Nanobody substitutions against tRNA-specific adenosine deaminase

A loop tyrosine is the landmark of this site on tRNA-specific adenosine deaminase, lying beside a helix with both acidic and hydrophobic side chains. All structures and binding outcomes here are computed predictions, not laboratory measurements.

Target: MRNAGRREAGSGKRPRPGSPADEAGIAAALEEARKAASIGEVPVGAVVFRDGVVVVRAHNESVTRRDPTAHAELLALQQALSLLRTDRLNDCTLYVTLEPCAQCAGAIVLAKVGRVVFGAYDPKAGMGGSVGDVLRHPQLNHRPEVVAGMREEECGDLLAEFFRARR

Starting nanobody: EVQLLESGGGEVQPGGSLRLSCAASGFTISIGSMHWYRQAPGKQREWVSTIYSNGETKYAESVKGRFTISRDNAKNTLYLQMSSLRAEDTAVYYCARRFYFGGDGYVWGQGTLVTVKP

In silico complex, binder last:
Amino acid sequence: MRNAGRREAGSGKRPRPGSPADEAGIAAALEEARKAASIGEVPVGAVVFRDGVVVVRAHNESVTRRDPTAHAELLALQQALSLLRTDRLNDCTLYVTLEPCAQCAGAIVLAKVGRVVFGAYDPKAGMGGSVGDVLRHPQLNHRPEVVAGMREEECGDLLAEFFRARR
Amino acid sequence: EVQLLESGGGEVQPGGSLRLSCAASGFTISIGSMHWYRQAPGKQREWVSTIYSNGETKYAESVKGRFTISRDNAKNTLYLQMSSLRAEDTAVYYCARRFYFGGDGYVWGQGTLVTVKP
Repeated sequence: MRNAGRREAGSGKRPRPGSPADEAGIAAALEEARKAASIGEVPVGAVVFRDGVVVVRAHNESVTRRDPTAHAELLALQQALSLLRTDRLNDCTLYVTLEPCAQCAGAIVLAKVGRVVFGAYDPKAGMGGSVGDVLRHPQLNHRPEVVAGMREEECGDLLAEFFRARR
Repeated sequence: EVQLLESGGGEVQPGGSLRLSCAASGFTISIGSMHWYRQAPGKQREWVSTIYSNGETKYAESVKGRFTISRDNAKNTLYLQMSSLRAEDTAVYYCARRFYFGGDGYVWGQGTLVTVKP
């Protein structure tokens, strides 16, 4: 069976962090985060890219949907799986403005996402290294490539401004 | 739970050197960016230096070439090596980490005073 075994070769030849594609991806995720802020949602944005092209865009909708699981990453992954009519996103990169929580890190692993690029670290709930590391857990059967800290200051400033304004 | 504790401040002559330390607890210092800020008497707190998770460093123009930010991941400690100190460097120095869900967006230490004699 010819499946994620090619992952080993791909992971050994990582895309360059900070490439123009990564800059475009995180910028698009930031744009989605700003949309979320404008409607009173926690400002987290996510986009899925394939071959350097946007496939889907999403942002946090937990307030809008009255659903604490309606995170930007989860919505983006669900939309990408549906749009591409696939159960694997191994040729995609997920860009998200905040380190994935346990739920979203699990969804990333389950969807076999090829690469994850995130902006701000989440010291409270992040599972890309901060609290724990579900993204790269050694006993799980999939491990995306992870690039952390892309435009960290901008992603973090948006979060900090949002929460400060709502005190 | 997240705490930062600065140490290493003191009095020094112009041209002297000091090494500041910031012991971190409640998080892993190599995960995420860490920062140094300072606040001179009567002035606003100003950014001094940042070390990013990937090891890249940045400095305020006023301290470039004289200050070096570093960290020891085994000791979970951030450092600021200061050399060629000037009277203008007199300030309370703070280490900081971004914390987006409360306060002013940062967790701050209590600060450590550096006094460079005129």

Numbering is sequential along each chain. Each mutant is compared with the parent sequence, the best design so far, which changes only where stated. Residues belong to the nanobody, whose binding loops are CDR1 to CDR3, unless marked as the target's.

What does G32->W + Y100->I + G102->E do?

Prediction: It is expected to be a weaker binder. In CDR3, Y100 rests on target A120, G156 and L159, and G102 grazes target R167. G32 in CDR1 lies near target Y121 and E152. The mutant cannot be placed reliably, and no single substitution can be blamed.

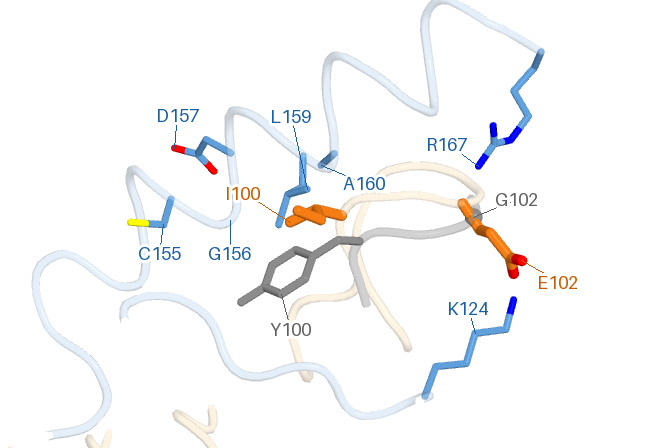
Y100->I and G102->E are overlaid on the parent pose near target G156, L159 and R167, with old side chains gray, new ones orange and target residues blue. Here and below, any dashes link polar atoms that lie close in one sampled model; the text goes by what most predictions agree on, which may be fewer bonds.

How does I31->M in CDR1 fare?

Prediction: It is predicted to improve binding and becomes the parent sequence. Like isoleucine, methionine lies against target Y121, G129 and S130. Its flexibility may permit the accompanying shift in pose, which brings V2 and F27 onto target P123 and lets T28 hydrogen-bond to the backbone of target G129.

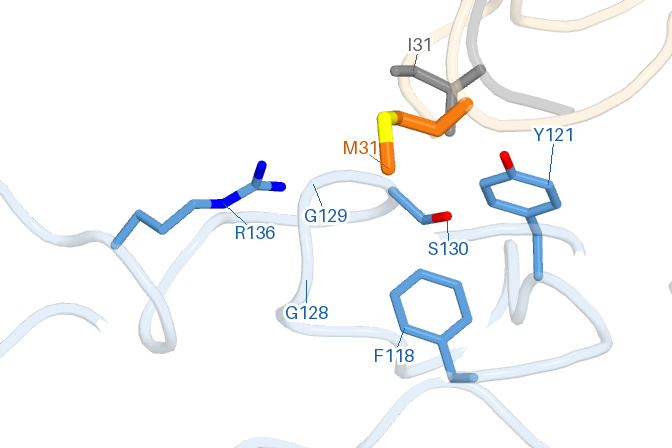
I31->M is shown with target Y121, G129 and S130.

What follows from M31->Y + E56->W + Y100->L?

Prediction: The predicted effect is strongly negative. E56 in CDR2 has no stable contact, but M31 and Y100 pack against the target's loop and helix respectively. Disturbing both patches may be why no dependable pose emerges.

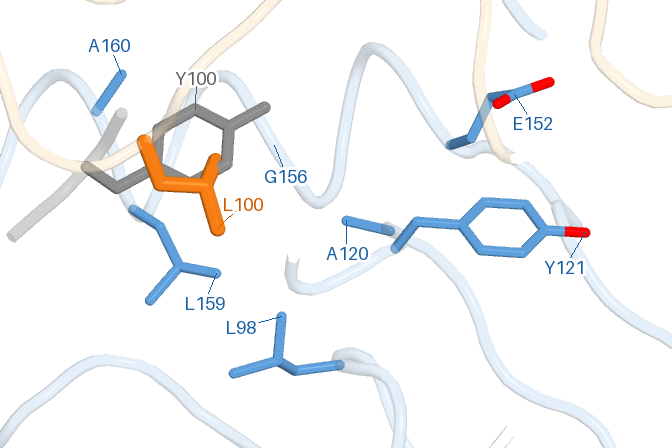
Y100->L appears beside target A120, G156 and L159.

What about S53->M in CDR2?

Prediction: It is a far poorer predicted binder. Serine nestles against target Y121 and hydrogen-bonds to it. Methionine lacks the hydroxyl and is probably too long, and the mutant's placement is uncertain.

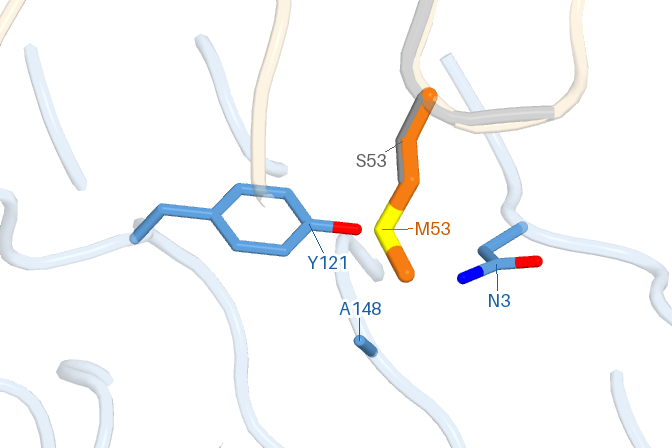
S53->M is overlaid on the parent pose near target Y121.

Does R98->S in CDR3 matter?

Prediction: It scores about level with the parent sequence. A salt bridge to target D157 gives way to a faint touch on target P123. The pose shifts, trading the V2, F27 and T28 contacts for CDR2 hydrogen bonds to target E152 and E153, which may compensate.

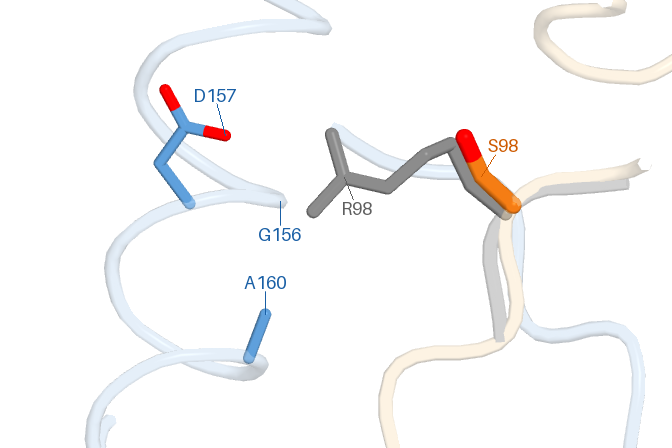
R98->S is drawn with target G156, D157 and A160.

What happens with G32->E?

Prediction: It is predicted to impair binding severely. Glycine sits at the edge of target Y121 and E152, where glutamate would plausibly bring crowding and charge repulsion. No trustworthy pose is available to confirm this.

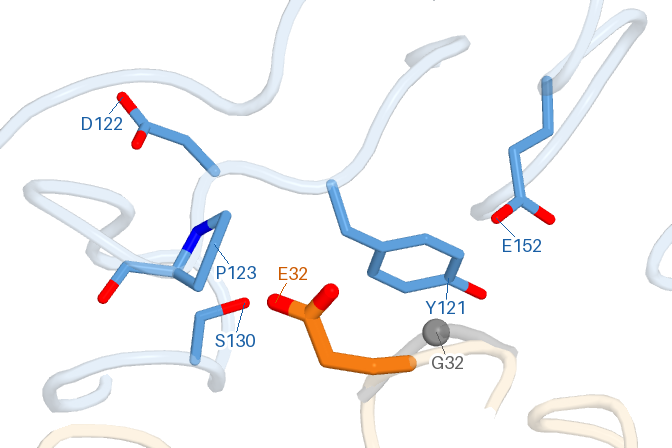
G32->E is overlaid on the parent pose near target Y121 and E152.

How does R97->S in CDR3 compare?

Prediction: It scores far below the parent sequence. Arginine's long side chain leans on target P123, which serine probably cannot reach, and the mutant has no well-defined placement.

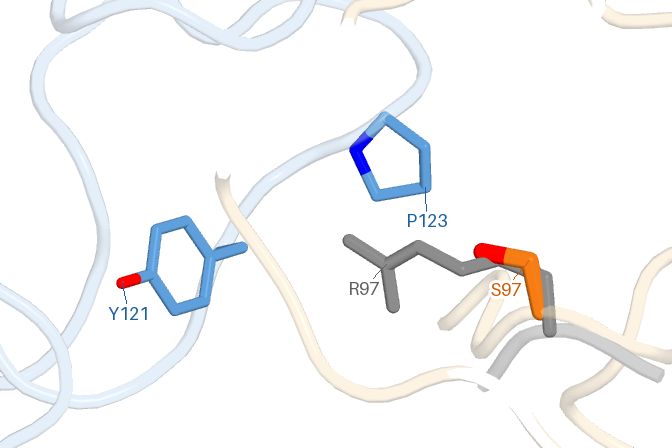
R97->S is shown beside target Y121 and P123.

What is the effect of Y100->F?

Prediction: The predicted effect is negative. Without its hydroxyl, the ring keeps target L159 and A160 but exchanges target A120 and G156 for target L98 and D122. Tyrosine's seating seems preferable, even though the G103 backbone gains a hydrogen bond to target R167.

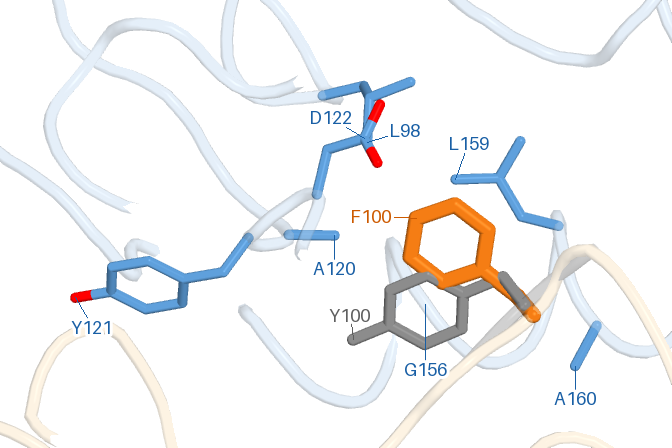
Y100->F appears among target L98, D122, L159 and A160.

Where does F27->Y + M31->S + S33->N lead?

Prediction: This is expected to be a much weaker binder. In the parent sequence, F27 meets target P123, M31 covers target Y121, G129 and S130, and S33 brushes target E152. Lost methionine packing could contribute, but these CDR1 changes come together and yield no reliable pose.

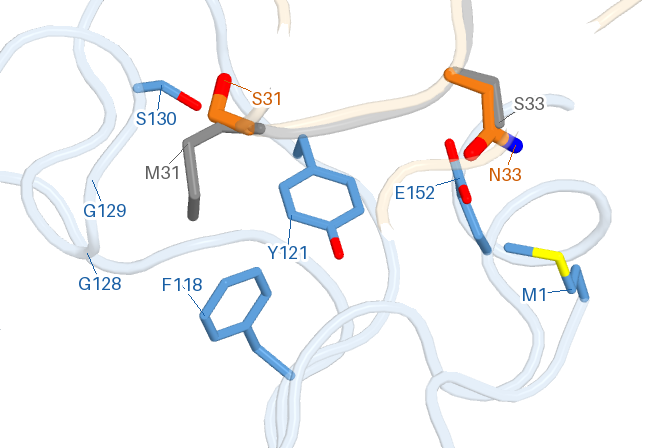
M31->S and S33->N are overlaid on the parent pose near target Y121, G129 and E152.

What does F99->Y in CDR3 bring?

Prediction: It is a better predicted binder and is carried forward. The ring stays on target P123 while easing off target K124. The V2, F27 and T28 contacts disappear, but Y52 packs and hydrogen-bonds with target E153, and the S53 backbone bonds to target E152. The new hydroxyl has no evident partner, so the benefit may be indirect.

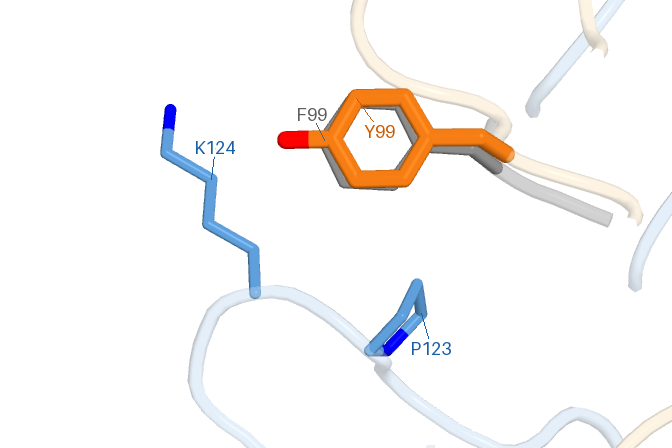
F99->Y is drawn with target P123 and K124.

How does D104->L in CDR3 perform?

Prediction: Predicted binding is essentially unchanged. Aspartate has no lasting contact, whereas leucine settles onto target A160, F163 and R164, and Y106 hydrogen-bonds to that arginine. Losses may offset this, as Y52 gives up its hydrogen bond and Y100 leaves target A120 and A160.

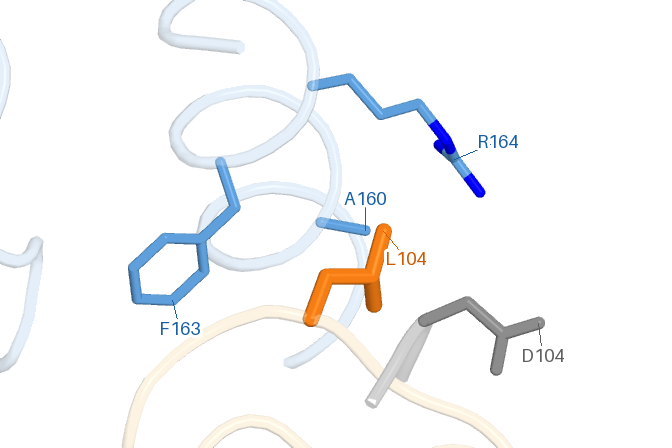
D104->L is shown in the new pose with target A160, F163 and R164.

What comes of S30->I + M31->G + N54->Y?

Prediction: The mutant scores far below the parent sequence. S30 only skims target Y121 and N54 has no consistent partner, while glycine removes the methionine packing on target Y121 and G129. That loss is a plausible cause, though it is not isolated and the pose is unresolved.

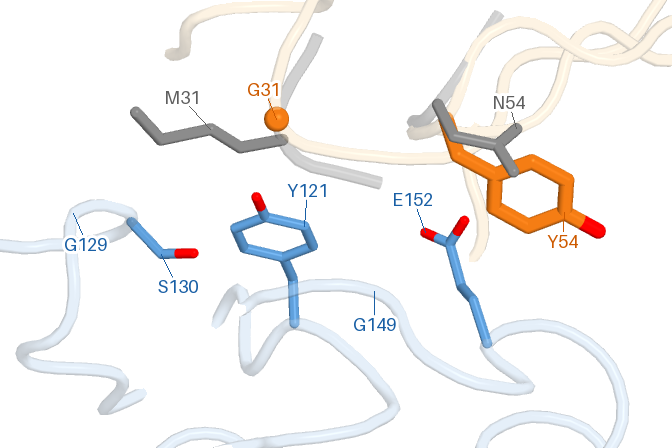
M31->G and N54->Y are overlaid on the parent pose near target Y121, G129 and G149.

Does G105->H in CDR3 make a difference?

Prediction: The predicted effect is large and negative. Neither residue holds onto the target, and small packing changes at Y100 and F101 do not explain the drop. The loop may need glycine's backbone freedom.

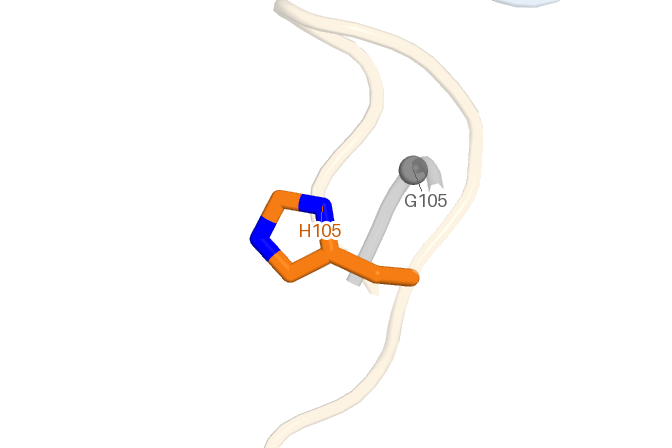
G105->H is shown with no target residue close enough to draw.

What about Y52->K in CDR2?

Prediction: It is predicted to impair binding. Tyrosine packs and hydrogen-bonds with target E153, whereas lysine, despite its complementary charge, finds no steady partner. The salt bridge from K58 to target E153 also goes, and new hydrogen bonds from S33 and S53 apparently do not make up for it.

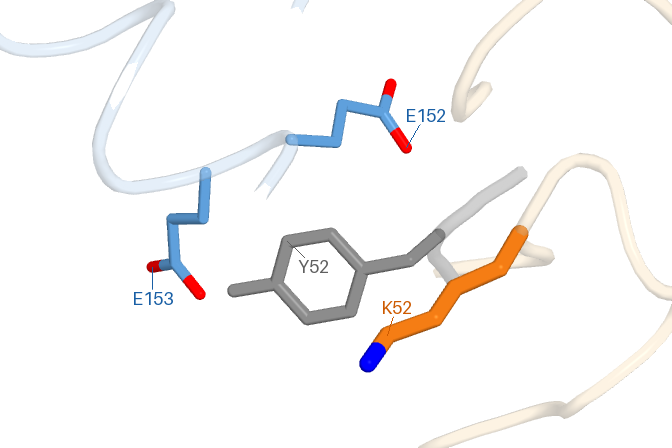
Y52->K appears beside target E152 and E153.

How does Y100->W fare?

Prediction: It is a poorer predicted binder. Tryptophan retains target A120, G156 and L159 and adds hydrogen bonds to the backbones of target Y121 and A160. However, the pose shifts and Y52 loses target E153, suggesting that the larger ring fits at CDR2's expense.

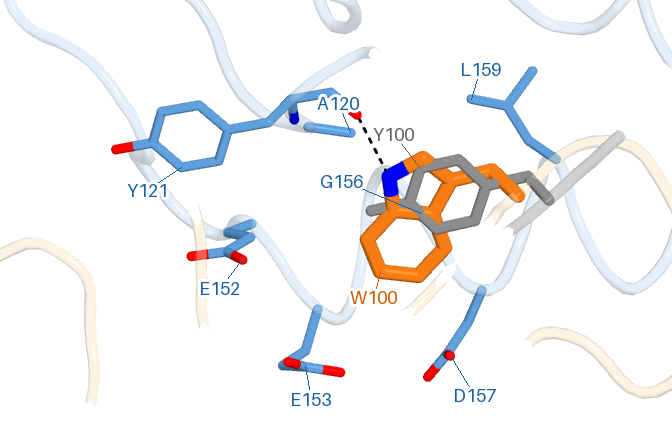
Y100->W is drawn with target A120, Y121, G156 and L159.

What does I29->V + F101->S + D104->L do?

Prediction: The predicted effect is positive, and this becomes the parent sequence. Position 29 stays off the interface. F101 lies against target D122, P123, K124 and F163, whereas serine hydrogen-bonds to target D122. L104 covers target A160, F163 and R164, and Y106 bonds to that arginine. Since D104->L alone is neutral, at least one companion seems to matter, perhaps because serine suits the charged target loop while leucine takes over the hydrophobic contact.

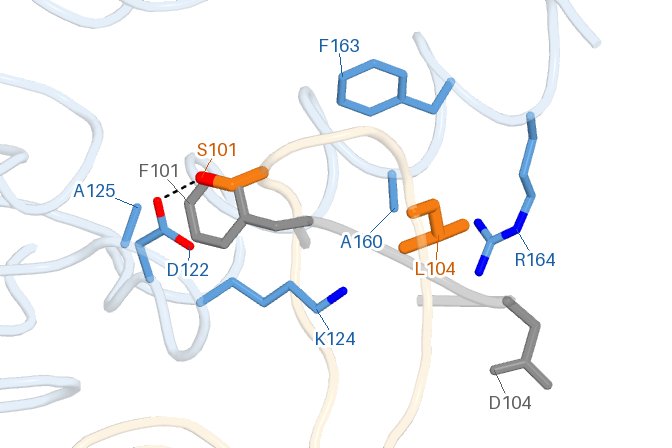
F101->S and D104->L are shown in the new pose with target D122, F163 and R164.

What happens with G102->D in CDR3?

Prediction: It is expected to be a much weaker binder. Glycine makes no stable contact, aspartate merely grazes target F163, and Y106 loses its hydrogen bond to target R164. These changes seem small for such a drop, so loop strain may contribute.

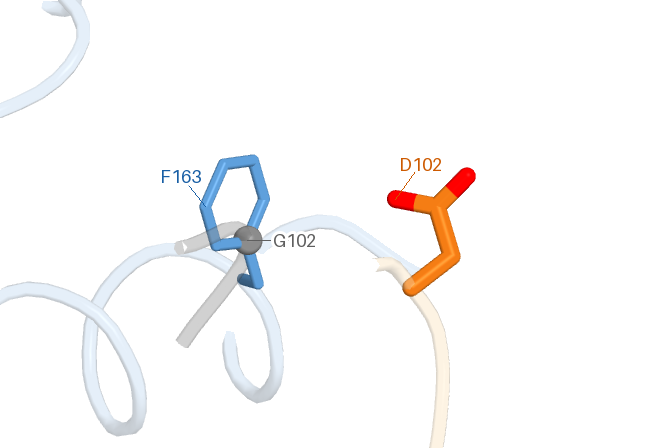
G102->D is shown in the new pose near target F163.

The best design overall carries I29->V + I31->M + F99->Y + F101->S + D104->L. It scores far above the start, and its interface is predicted with moderate confidence.

Final nanobody: EVQLLESGGGEVQPGGSLRLSCAASGFTVSMGSMHWYRQAPGKQREWVSTIYSNGETKYAESVKGRFTISRDNAKNTLYLQMSSLRAEDTAVYYCARRYYSGGLGYVWGQGTLVTVKP

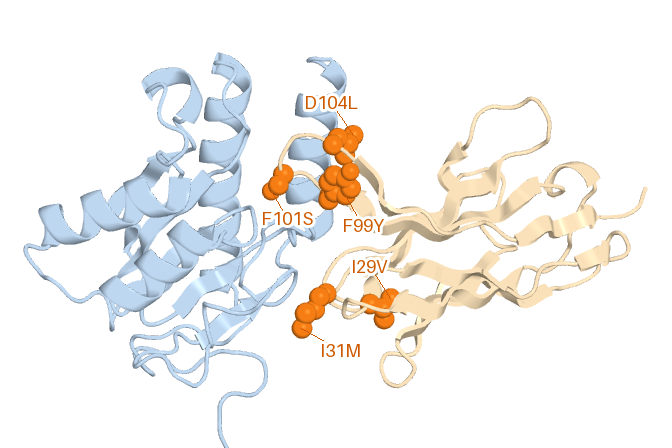
The whole complex shows the target in pale blue, the nanobody in pale orange and the substituted side chains as orange spheres.

Against the target's loop, the predictions favor flexible, hydrophobic M31 and small, polar S53 around target Y121, with long R97 and aromatic Y99 on target P123. Along the helix, they favor Y52 and K58 at target E153, and tyrosine over phenylalanine or tryptophan at position 100, against target G156 and L159. Polar S101 at target D122 and hydrophobic L104 at target F163 are favored as a set with V29, while the R98 salt bridge appears dispensable. The predictions argue against replacing glycines 32, 102 and 105, putting bulk at position 53, or shortening positions 97 and, less certainly, 31.